The target is a bacterial DUF4160 domain-containing protein.

Target sequence: MPEICRFLGIVIRMYYRDHEPPHFHAQYGEHEITMEIDSGLVEGKFPRRSLSAVLDWHELRRDELATNWQRARQELPLLPIAPLEN

Starting antibody Fv, with VH and VL each numbered sequentially: VH: QVQLVQSGAEVKKPGASVKVSCKGSGYFSFSTYMHWVRQAPGQRLEWIGEIRLSDGSTKYNQKFKGRVTLTVDISASTAYMELSSLRSEDTAVYYCARFQVYMGARIWGQGTLVTVSS VL: DVVMTQSPLSLPVTPGEPASISCRSSQSLDIDNEFNFLNWYLQKPGQSPQLLIYGADIQASGVPDRFSGSGSGTDFTLKISRVEAEDVGVYYCMQSLQTPPTFGQGTKVEIK

Modelled complex:
Amino acid sequence: MPEICRFLGIVIRMYYRDHEPPHFHAQYGEHEITMEIDSGLVEGKFPRRSLSAVLDWHELRRDELATNWQRARQELPLLPIAPLEN
Amino acid sequence: QVQLVQSGAEVKKPGASVKVSCKGSGYFSFSTYMHWVRQAPGQRLEWIGEIRLSDGSTKYNQKFKGRVTLTVDISASTAYMELSSLRSEDTAVYYCARFQVYMGARIWGQGTLVTVSS
Amino acid sequence: DVVMTQSPLSLPVTPGEPASISCRSSQSLDIDNEFNFLNWYLQKPGQSPQLLIYGADIQASGVPDRFSGSGSGTDFTLKISRVEAEDVGVYYCMQSLQTPPTFGQGTKVEIK
Repeated sequence: MPEICRFLGIVIRMYYRDHEPPHFHAQYGEHEITMEIDSGLVEGKFPRRSLSAVLDWHELRRDELATNWQRARQELPLLPIAPLEN
Repeated sequence: QVQLVQSGAEVKKPGASVKVSCKGSGYFSFSTYMHWVRQAPGQRLEWIGEIRLSDGSTKYNQKFKGRVTLTVDISASTAYMELSSLRSEDTAVYYCARFQVYMGARIWGQGTLVTVSS
Repeated sequence: DVVMTQSPLSLPVTPGEPASISCRSSQSLDIDNEFNFLNWYLQKPGQSPQLLIYGADIQASGVPDRFSGSGSGTDFTLKISRVEAEDVGVYYCMQSLQTPPTFGQGTKVEIK
């Protein structure tokens, strides 16, 4: 499972062969969530500060995430995405 | 940086239709949702509906049942809102925006004034 | 639809003074005491709305620290610690928990 970004102790991954709708996975310590690329809808639980960071990053990088989802469907290499900068 | 640029102001007669465009500039994705909101003079903001850009699926505010149609032209990176059977109370500024369910809308178009007068 | 009610509807202020705006929803906006689907927007004269606060109390990126939000469930507050001339405009709360998303009536903040 490719890591596409890492920031603030959070690891972002995307699977090549994952179910619809388009989404990515975020892991922080023992916590894991999925987030829909289009809506930002979250499944799972994160500590509030970590969730806020992923929400901010998602909004900034939504288009790059969508591109990576399409690349995954086409079995192309996933592109790394810039981290949330402070 | 994504920007949303809308078509220009329109003046329409009651009973006509209007079609407002919203073009994404910069890096534009086809897997996002476009939302439409309006604001009549002196009134609160009002949600019209949403369209998923990748497949054209829609949801509409029931208030506009049957009068609003949202569409997308993927090759032109442009979303459209068409409102038919216009009435004077449809006079408003119409906005496109990208919503995130937790954050709401951070990116808005500049607005399109639609004036309906007899 | 979820009804959003703001108070006051008009708020004249002197620059440098604090301001406080209340928003009440007809239904709880809280999910499991973890997130409130309540946003605050500012619409400056002649401009599109801009996001200030989401999740009831989280500042959007680029928003000055003088803006803060609080509350949960059905009662929410936006505070401006020291109003500046550039803060004039209409402030809206919005719920995004239920479709359709709905907005408050707006609070017009103006310099007196």

Every structure described here, and every gain, loss or lack of change in binding, is a computational estimate rather than a measurement.

## Mutant 1: VH 102

If we introduce glutamine in place of VH Tyr102, in CDR-H3, we see tighter predicted binding. The tyrosine lies against the target's Gly40, Leu41, Val42 and Leu55 and hydrogen-bonds to the Val42 backbone. Glutamine keeps only the packing with Val42 and Leu55. Elsewhere, CDR-H1 gains hydrogen bonds to target Arg62 and Asp63 while CDR-H3 loses polar contacts, so the contacts give no clear explanation. This mutant becomes the parent sequence.

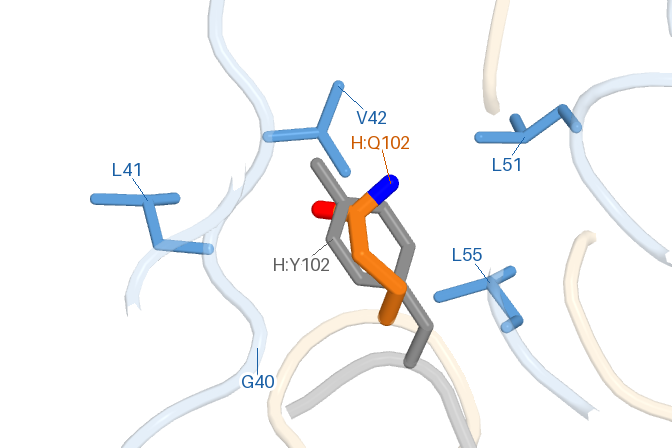
Glutamine (orange) in place of VH Tyr102 (gray), with target residues including Val42 and Leu55 in blue. In every panel, a dashed line is a polar contact in that particular model; the discussion ignores those that don't recur across predictions.

## Mutant 2: VH 28 and VL 57

With tyrosine in place of VH Phe28 and glutamate in place of VL Asp57, the modelled binder appears to bind far less tightly. In the parent sequence, VH Phe28 only grazes target Asp63, while VL Asp57, in CDR-L2, forms a salt bridge with target Arg48. A longer acid may fit that bridge poorly, but the mutant cannot be placed reliably, and either replacement could be responsible.

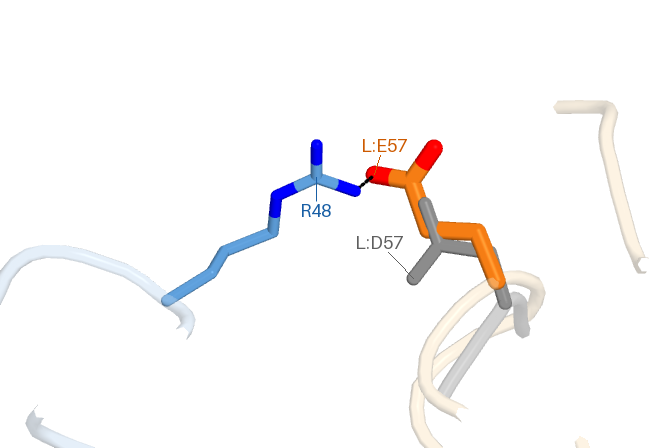
Glutamate in place of VL Asp57, beside target Arg48.

## Mutant 3: VH 31 and 100

Should tryptophan in place of VH Ser31 and glutamate in place of VH Gln100 be adopted, the target is expected to be held far more weakly. The serine's backbone hydrogen-bonds to target Arg62, and the glutamine bonds to the backbone of target Gly40. No dependable complex emerges for the mutant. Tryptophan's bulk and glutamate's lack of a side-chain hydrogen-bond donor are both possible causes.

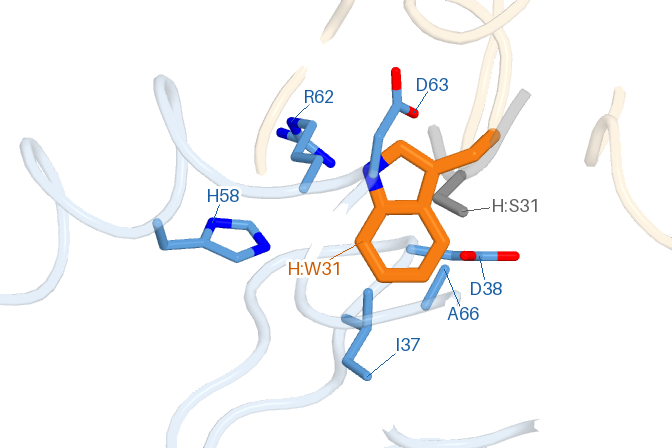
Tryptophan in place of VH Ser31, overlaid on the parent complex near target Asp38 and Arg62.

## Mutant 4: VH 31, 52 and 100

With arginine in place of VH Ser31, histidine in place of VH Arg52 and tyrosine in place of VH Gln100, predicted binding comes out much weaker than for the parent sequence. The binder sits differently: the new arginine skims target Glu43, and the tyrosine rests on target Leu41. The CDR-H2 salt bridge from VH Arg52 to target Asp38 disappears, and histidine finds no stable partner. We cannot separate these effects.

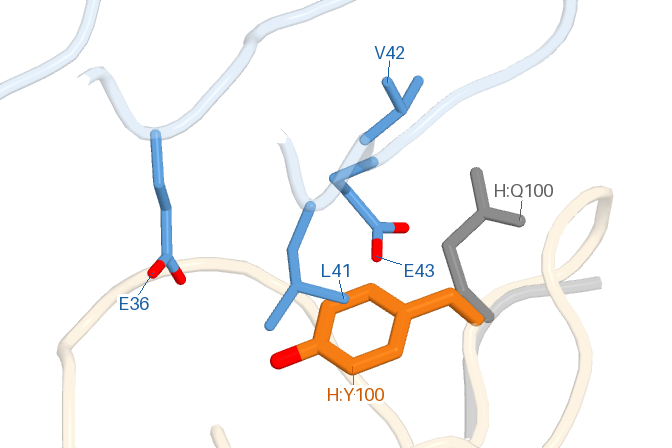
Tyrosine in place of VH Gln100 near target Leu41 and Glu43, with the parent binder overlaid on the new arrangement.

## Mutant 5: VH 27, 30 and 33

If we introduce arginine in place of VH Tyr27, leucine in place of VH Phe30 and asparagine in place of VH Tyr33, we see much looser computed binding. VH 27 loses its hydrogen bond and packing with target Asp63, VH 30 loses its faint contacts, and VH 33 now only brushes target Asp38, Ser39 and Arg62. Removing these aromatic rings together probably costs CDR-H1 contact surface and perhaps shape.

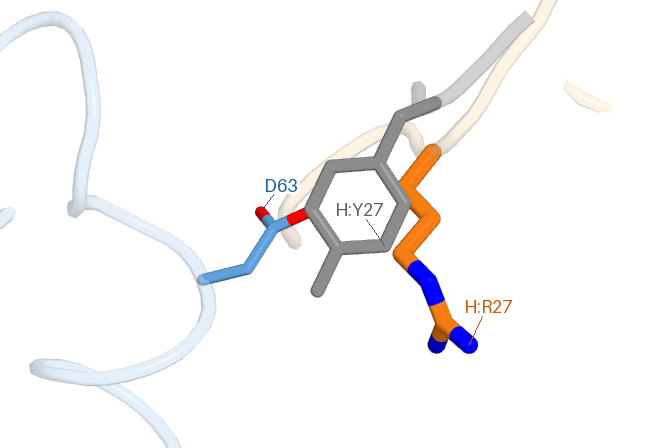
Arginine in place of VH Tyr27, beside target Asp63.

## Mutant 6: VH 101 and 102

With tyrosines in place of VH Val101 and VH Gln102, the binder is predicted to bind more tightly. Like valine, VH Tyr101 pairs its backbone with that of target Ser39 and leans on target Leu41. VH Tyr102 recovers its packing and hydrogen bond along the target's Gly40 to Val42 strand.

This mutant differs from the starting design only by VH Tyr101, so the gain over the start belongs to that residue, perhaps because a ring covers the leucine better. It becomes the parent sequence.

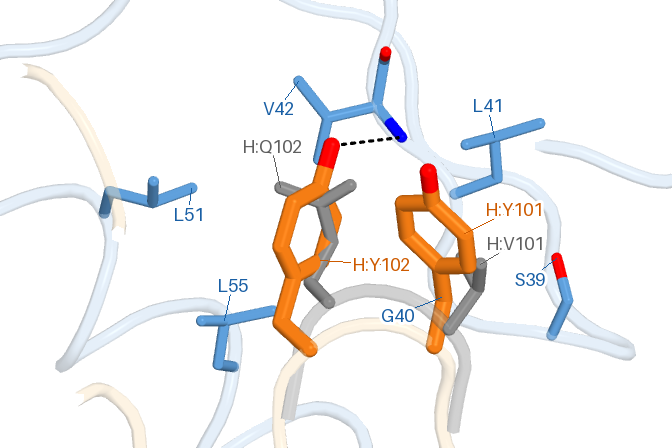
Tyrosines in place of VH Val101 and Gln102, along target Ser39 to Val42.

## Mutant 7: VH 54 and 99, VL 58

Should we adopt arginine in place of VH Ser54, tyrosine in place of VH Phe99 and phenylalanine in place of VL Ile58, the target is predicted to be held more tightly. At VH 54, a hydrogen bond to target Asp38 becomes a salt bridge, and the longer side chain reaches target Pro22. VH 99 keeps its backbone bond to target Arg62, and VL 58 still lies against target Arg48 and Ser52.

Elsewhere, VH Arg106 gains a salt bridge to target Glu59, and VL Tyr54 gains hydrogen bonds to target Ser52. No single replacement can take the credit, and all three enter the parent sequence.

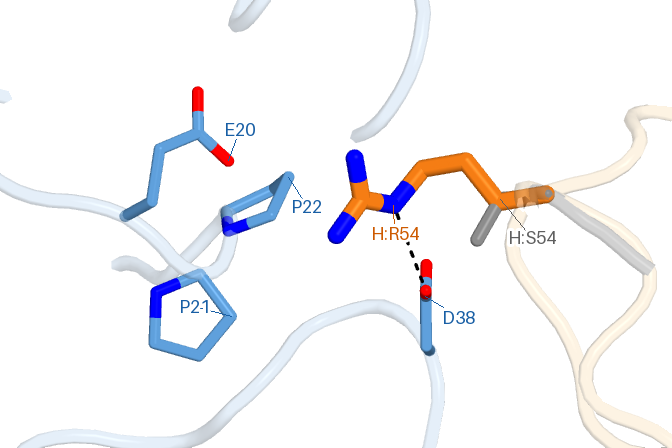
Arginine in place of VH Ser54, near target Pro22 and Asp38.

## Mutant 8: VH 106 and VL 32

With tyrosine in place of VH Arg106 and tryptophan in place of VL Asp32, computed binding comes out far weaker than for the parent sequence. The arginine, in CDR-H3, pairs with target Glu59, and the aspartate, in CDR-L1, with target Lys45. Neutral rings cannot form these salt bridges, which is a plausible cause, although the mutant's placement is too uncertain to confirm it.

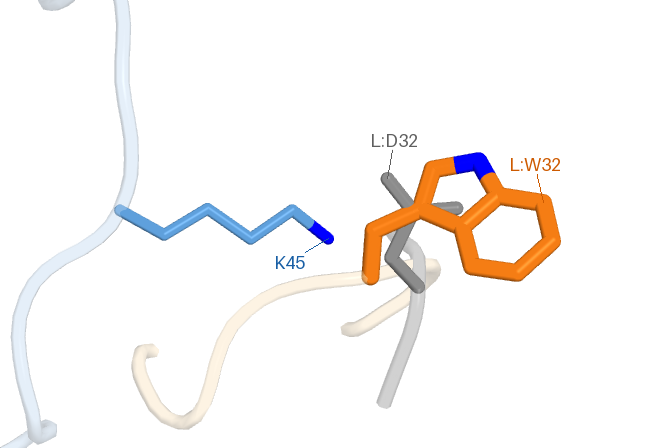
Tryptophan in place of VL Asp32, overlaid on the parent complex beside target Lys45.

## Mutant 9: VH 54

If we introduce aspartate in place of VH Arg54, we see far looser predicted binding. Arginine meets target Pro22 and offsets the charge of target Asp38. The mutant has no trustworthy bound structure, but it would put an acid near Asp38, so repulsion is a reasonable inference.

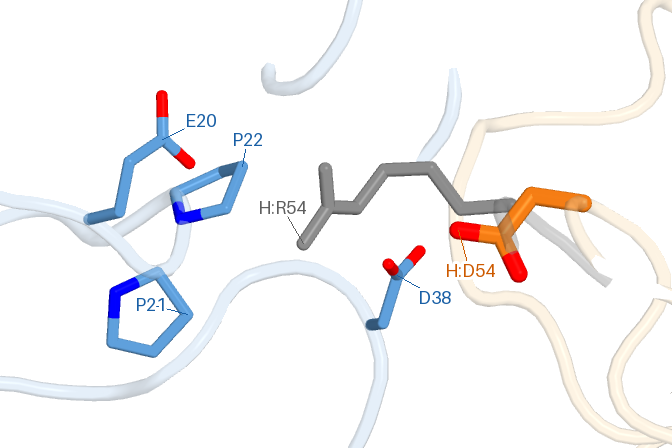
Aspartate in place of VH Arg54, with target Glu20, Pro22 and Asp38.

## Mutant 10: VH 52 and 102

With lysine in place of VH Arg52 and asparagine in place of VH Tyr102, the modelled binder appears to bind much less tightly. Its position on the target is unresolved. Lysine keeps the charge but may not reproduce arginine's bridge to target Asp38, and asparagine may be too short to reach target Val42 and Leu55, as both tyrosine and glutamine do.

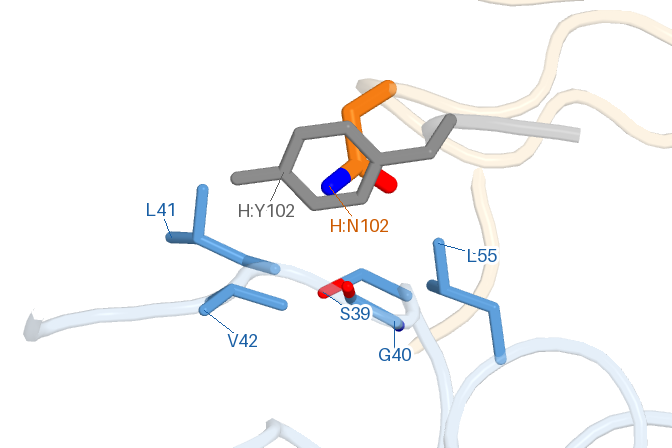
Asparagine in place of VH Tyr102, with target Ser39 to Val42 and Leu55.

## Mutant 11: VH 31 and 32

Should alanine in place of VH Ser31 and asparagine in place of VH Thr32 be adopted, the target is expected to be held about equally tightly. Alanine trades a hydrogen bond to target Asp38 for packing against it. Asparagine keeps a hydrogen bond to target Arg62 but loses threonine's packing. These modest CDR-H1 changes seem tolerated together, but are not carried forward.

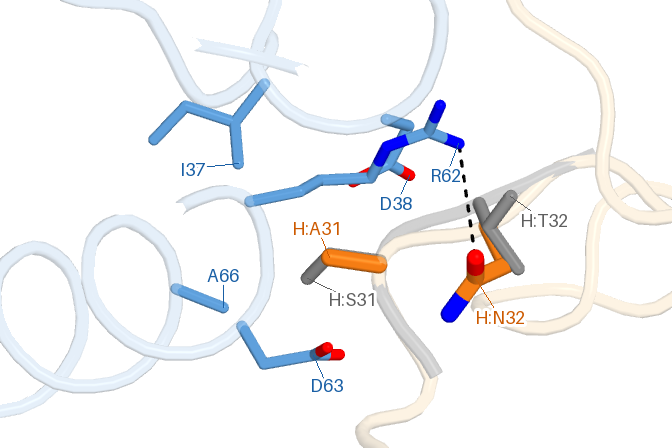
Alanine in place of VH Ser31 and asparagine in place of VH Thr32, near target Asp38 and Arg62.

## Mutant 12: VH 100

With asparagine in place of VH Gln100, predicted binding comes out weaker than for the parent sequence. Glutamine rests against target His58 and hydrogen-bonds to it and to the backbone of target Leu55. Asparagine offers the same amide on a chain one carbon shorter and only grazes these residues, suggesting that reach matters. VH Arg98 also loses contacts with target Glu59 and Arg62.

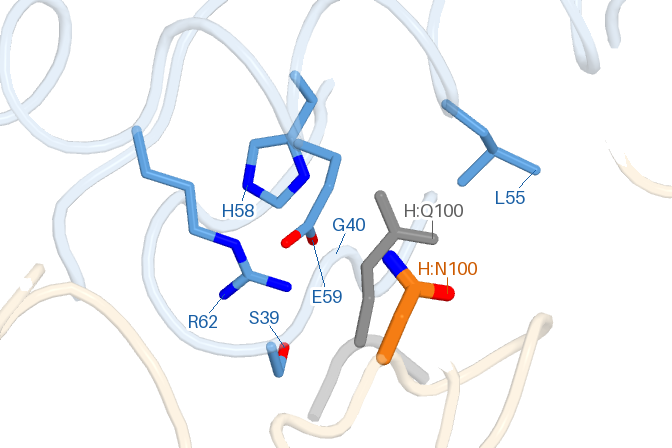
Asparagine in place of VH Gln100, near target Leu55, His58 and Arg62.

## Mutant 13: VH 100

If we introduce methionine in place of VH Gln100, we see much looser modelled binding. Methionine reaches target His58 and Arg62 but makes none of glutamine's hydrogen bonds, and VH Arg98 and Arg106 lose their salt bridges to target Glu59. Together with the asparagine result, this suggests that the site needs both length and a polar tip.

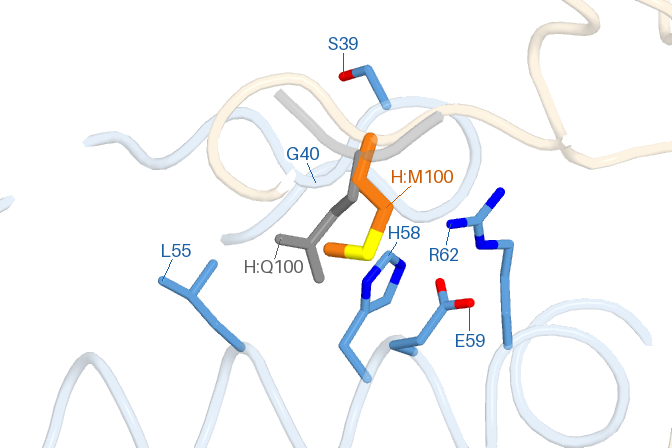
Methionine in place of VH Gln100, near target His58, Glu59 and Arg62.

## Mutant 14: VL 34

With glutamine in place of VL Glu34, in CDR-L1, the binder is predicted to bind about as tightly. A backbone hydrogen bond to target Arg48 gives way to packing against target Lys45, and VH Arg98 loses its salt bridge to target Glu59. VL Glu34 forms no salt bridge in the parent sequence, which may be why its charge is dispensable. The parent sequence stays.

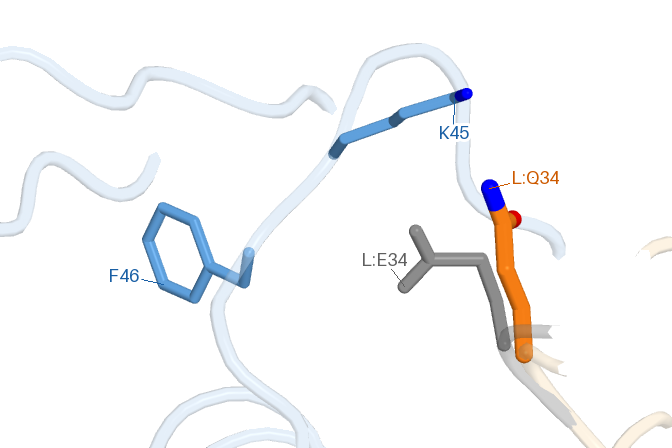
Glutamine in place of VL Glu34, beside target Lys45 and Phe46.

## Mutant 15: VH 54

Should tyrosine in place of VH Arg54 be adopted, the target is expected to be held about equally tightly. Tyrosine gives up the salt bridge to target Asp38, but lies along target Glu20, Pro21 and Pro22 and hydrogen-bonds to Glu20. VH Arg52 gains a bridge to target Glu36, while VH Ser29 lets go of target Asp63. The exchanges apparently balance, so positive charge seems optional here. Arginine is retained.

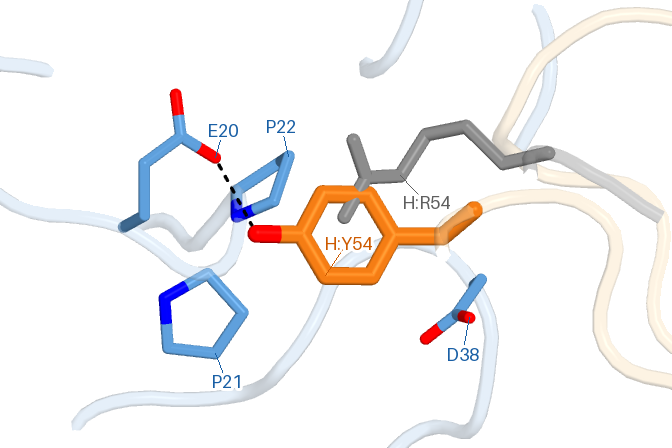
Tyrosine in place of VH Arg54, with target Glu20 to Pro22 and Asp38.

## Mutant 16: VH 28, 31 and 99

With valine in place of VH Phe28, lysine in place of VH Ser31 and phenylalanine in place of VH Tyr99, computed binding comes out far weaker than for the parent sequence. Contacts at VH 28 and 99 are unchanged, while lysine leaves target Asp38 for target Ala66. VH Met103 loses its packing with target Asp56 and Glu59, and VH Arg106 its salt bridge. A long side chain at VH 31 may shift the interface, but the other replacements could also disturb the loops.

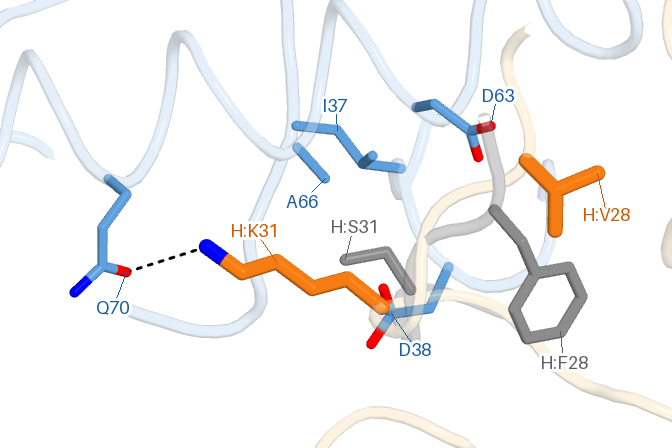
Lysine in place of VH Ser31 and valine in place of VH Phe28, near target Asp38, Asp63 and Ala66.

## What the target favors

The best design is mutant 7, predicted to bind far better than the start. It differs from the start by VH Arg54, Tyr99 and Tyr101 and VL Phe58.

Final sequence: VH: QVQLVQSGAEVKKPGASVKVSCKGSGYFSFSTYMHWVRQAPGQRLEWIGEIRLRDGSTKYNQKFKGRVTLTVDISASTAYMELSSLRSEDTAVYYCARYQYYMGARIWGQGTLVTVSS VL: DVVMTQSPLSLPVTPGEPASISCRSSQSLDIDNEFNFLNWYLQKPGQSPQLLIYGADFQASGVPDRFSGSGSGTDFTLKISRVEAEDVGVYYCMQSLQTPPTFGQGTKVEIK

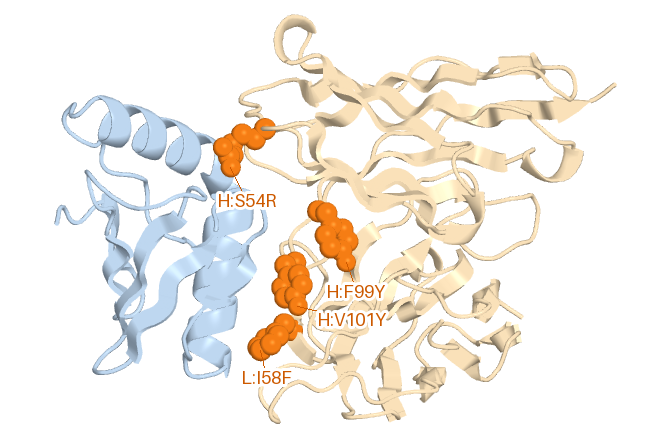
The final complex, with the target pale blue, the binder pale orange and side chains that differ from the start as orange spheres.

The predictions favor a CDR-H3 that spans the target's Ser39 to Val42 segment and its helical face from Leu55 to Asp63. The clearest preferences are glutamine at VH 100, for its reach and hydrogen bonds, and tyrosine over valine at VH 101. At VH 102, tyrosine and glutamine both reach target Val42 and Leu55, and glutamine does better when VH 101 is valine. VH Met103 adds packing along the helix, as does VL Phe58 nearer target Arg48.

Around this core, the favored design matches charges. VH Arg52 and Arg54 face target Asp38, VH Arg98 and Arg106 face target Glu59, and VL Asp32 and Asp57 face target Lys45 and Arg48, respectively. Tyrosine serves about as well as arginine at VH 54.

The predictions argue directly against aspartate at VH 54 and against a shorter or nonpolar side chain at VH 100. More tentatively, since these replacements come only in combinations, they favor keeping VH 31 small, retaining the aromatic residues of CDR-H1 and preserving the salt bridges made by VH Arg52 and Arg106 and VL Asp32 and Asp57.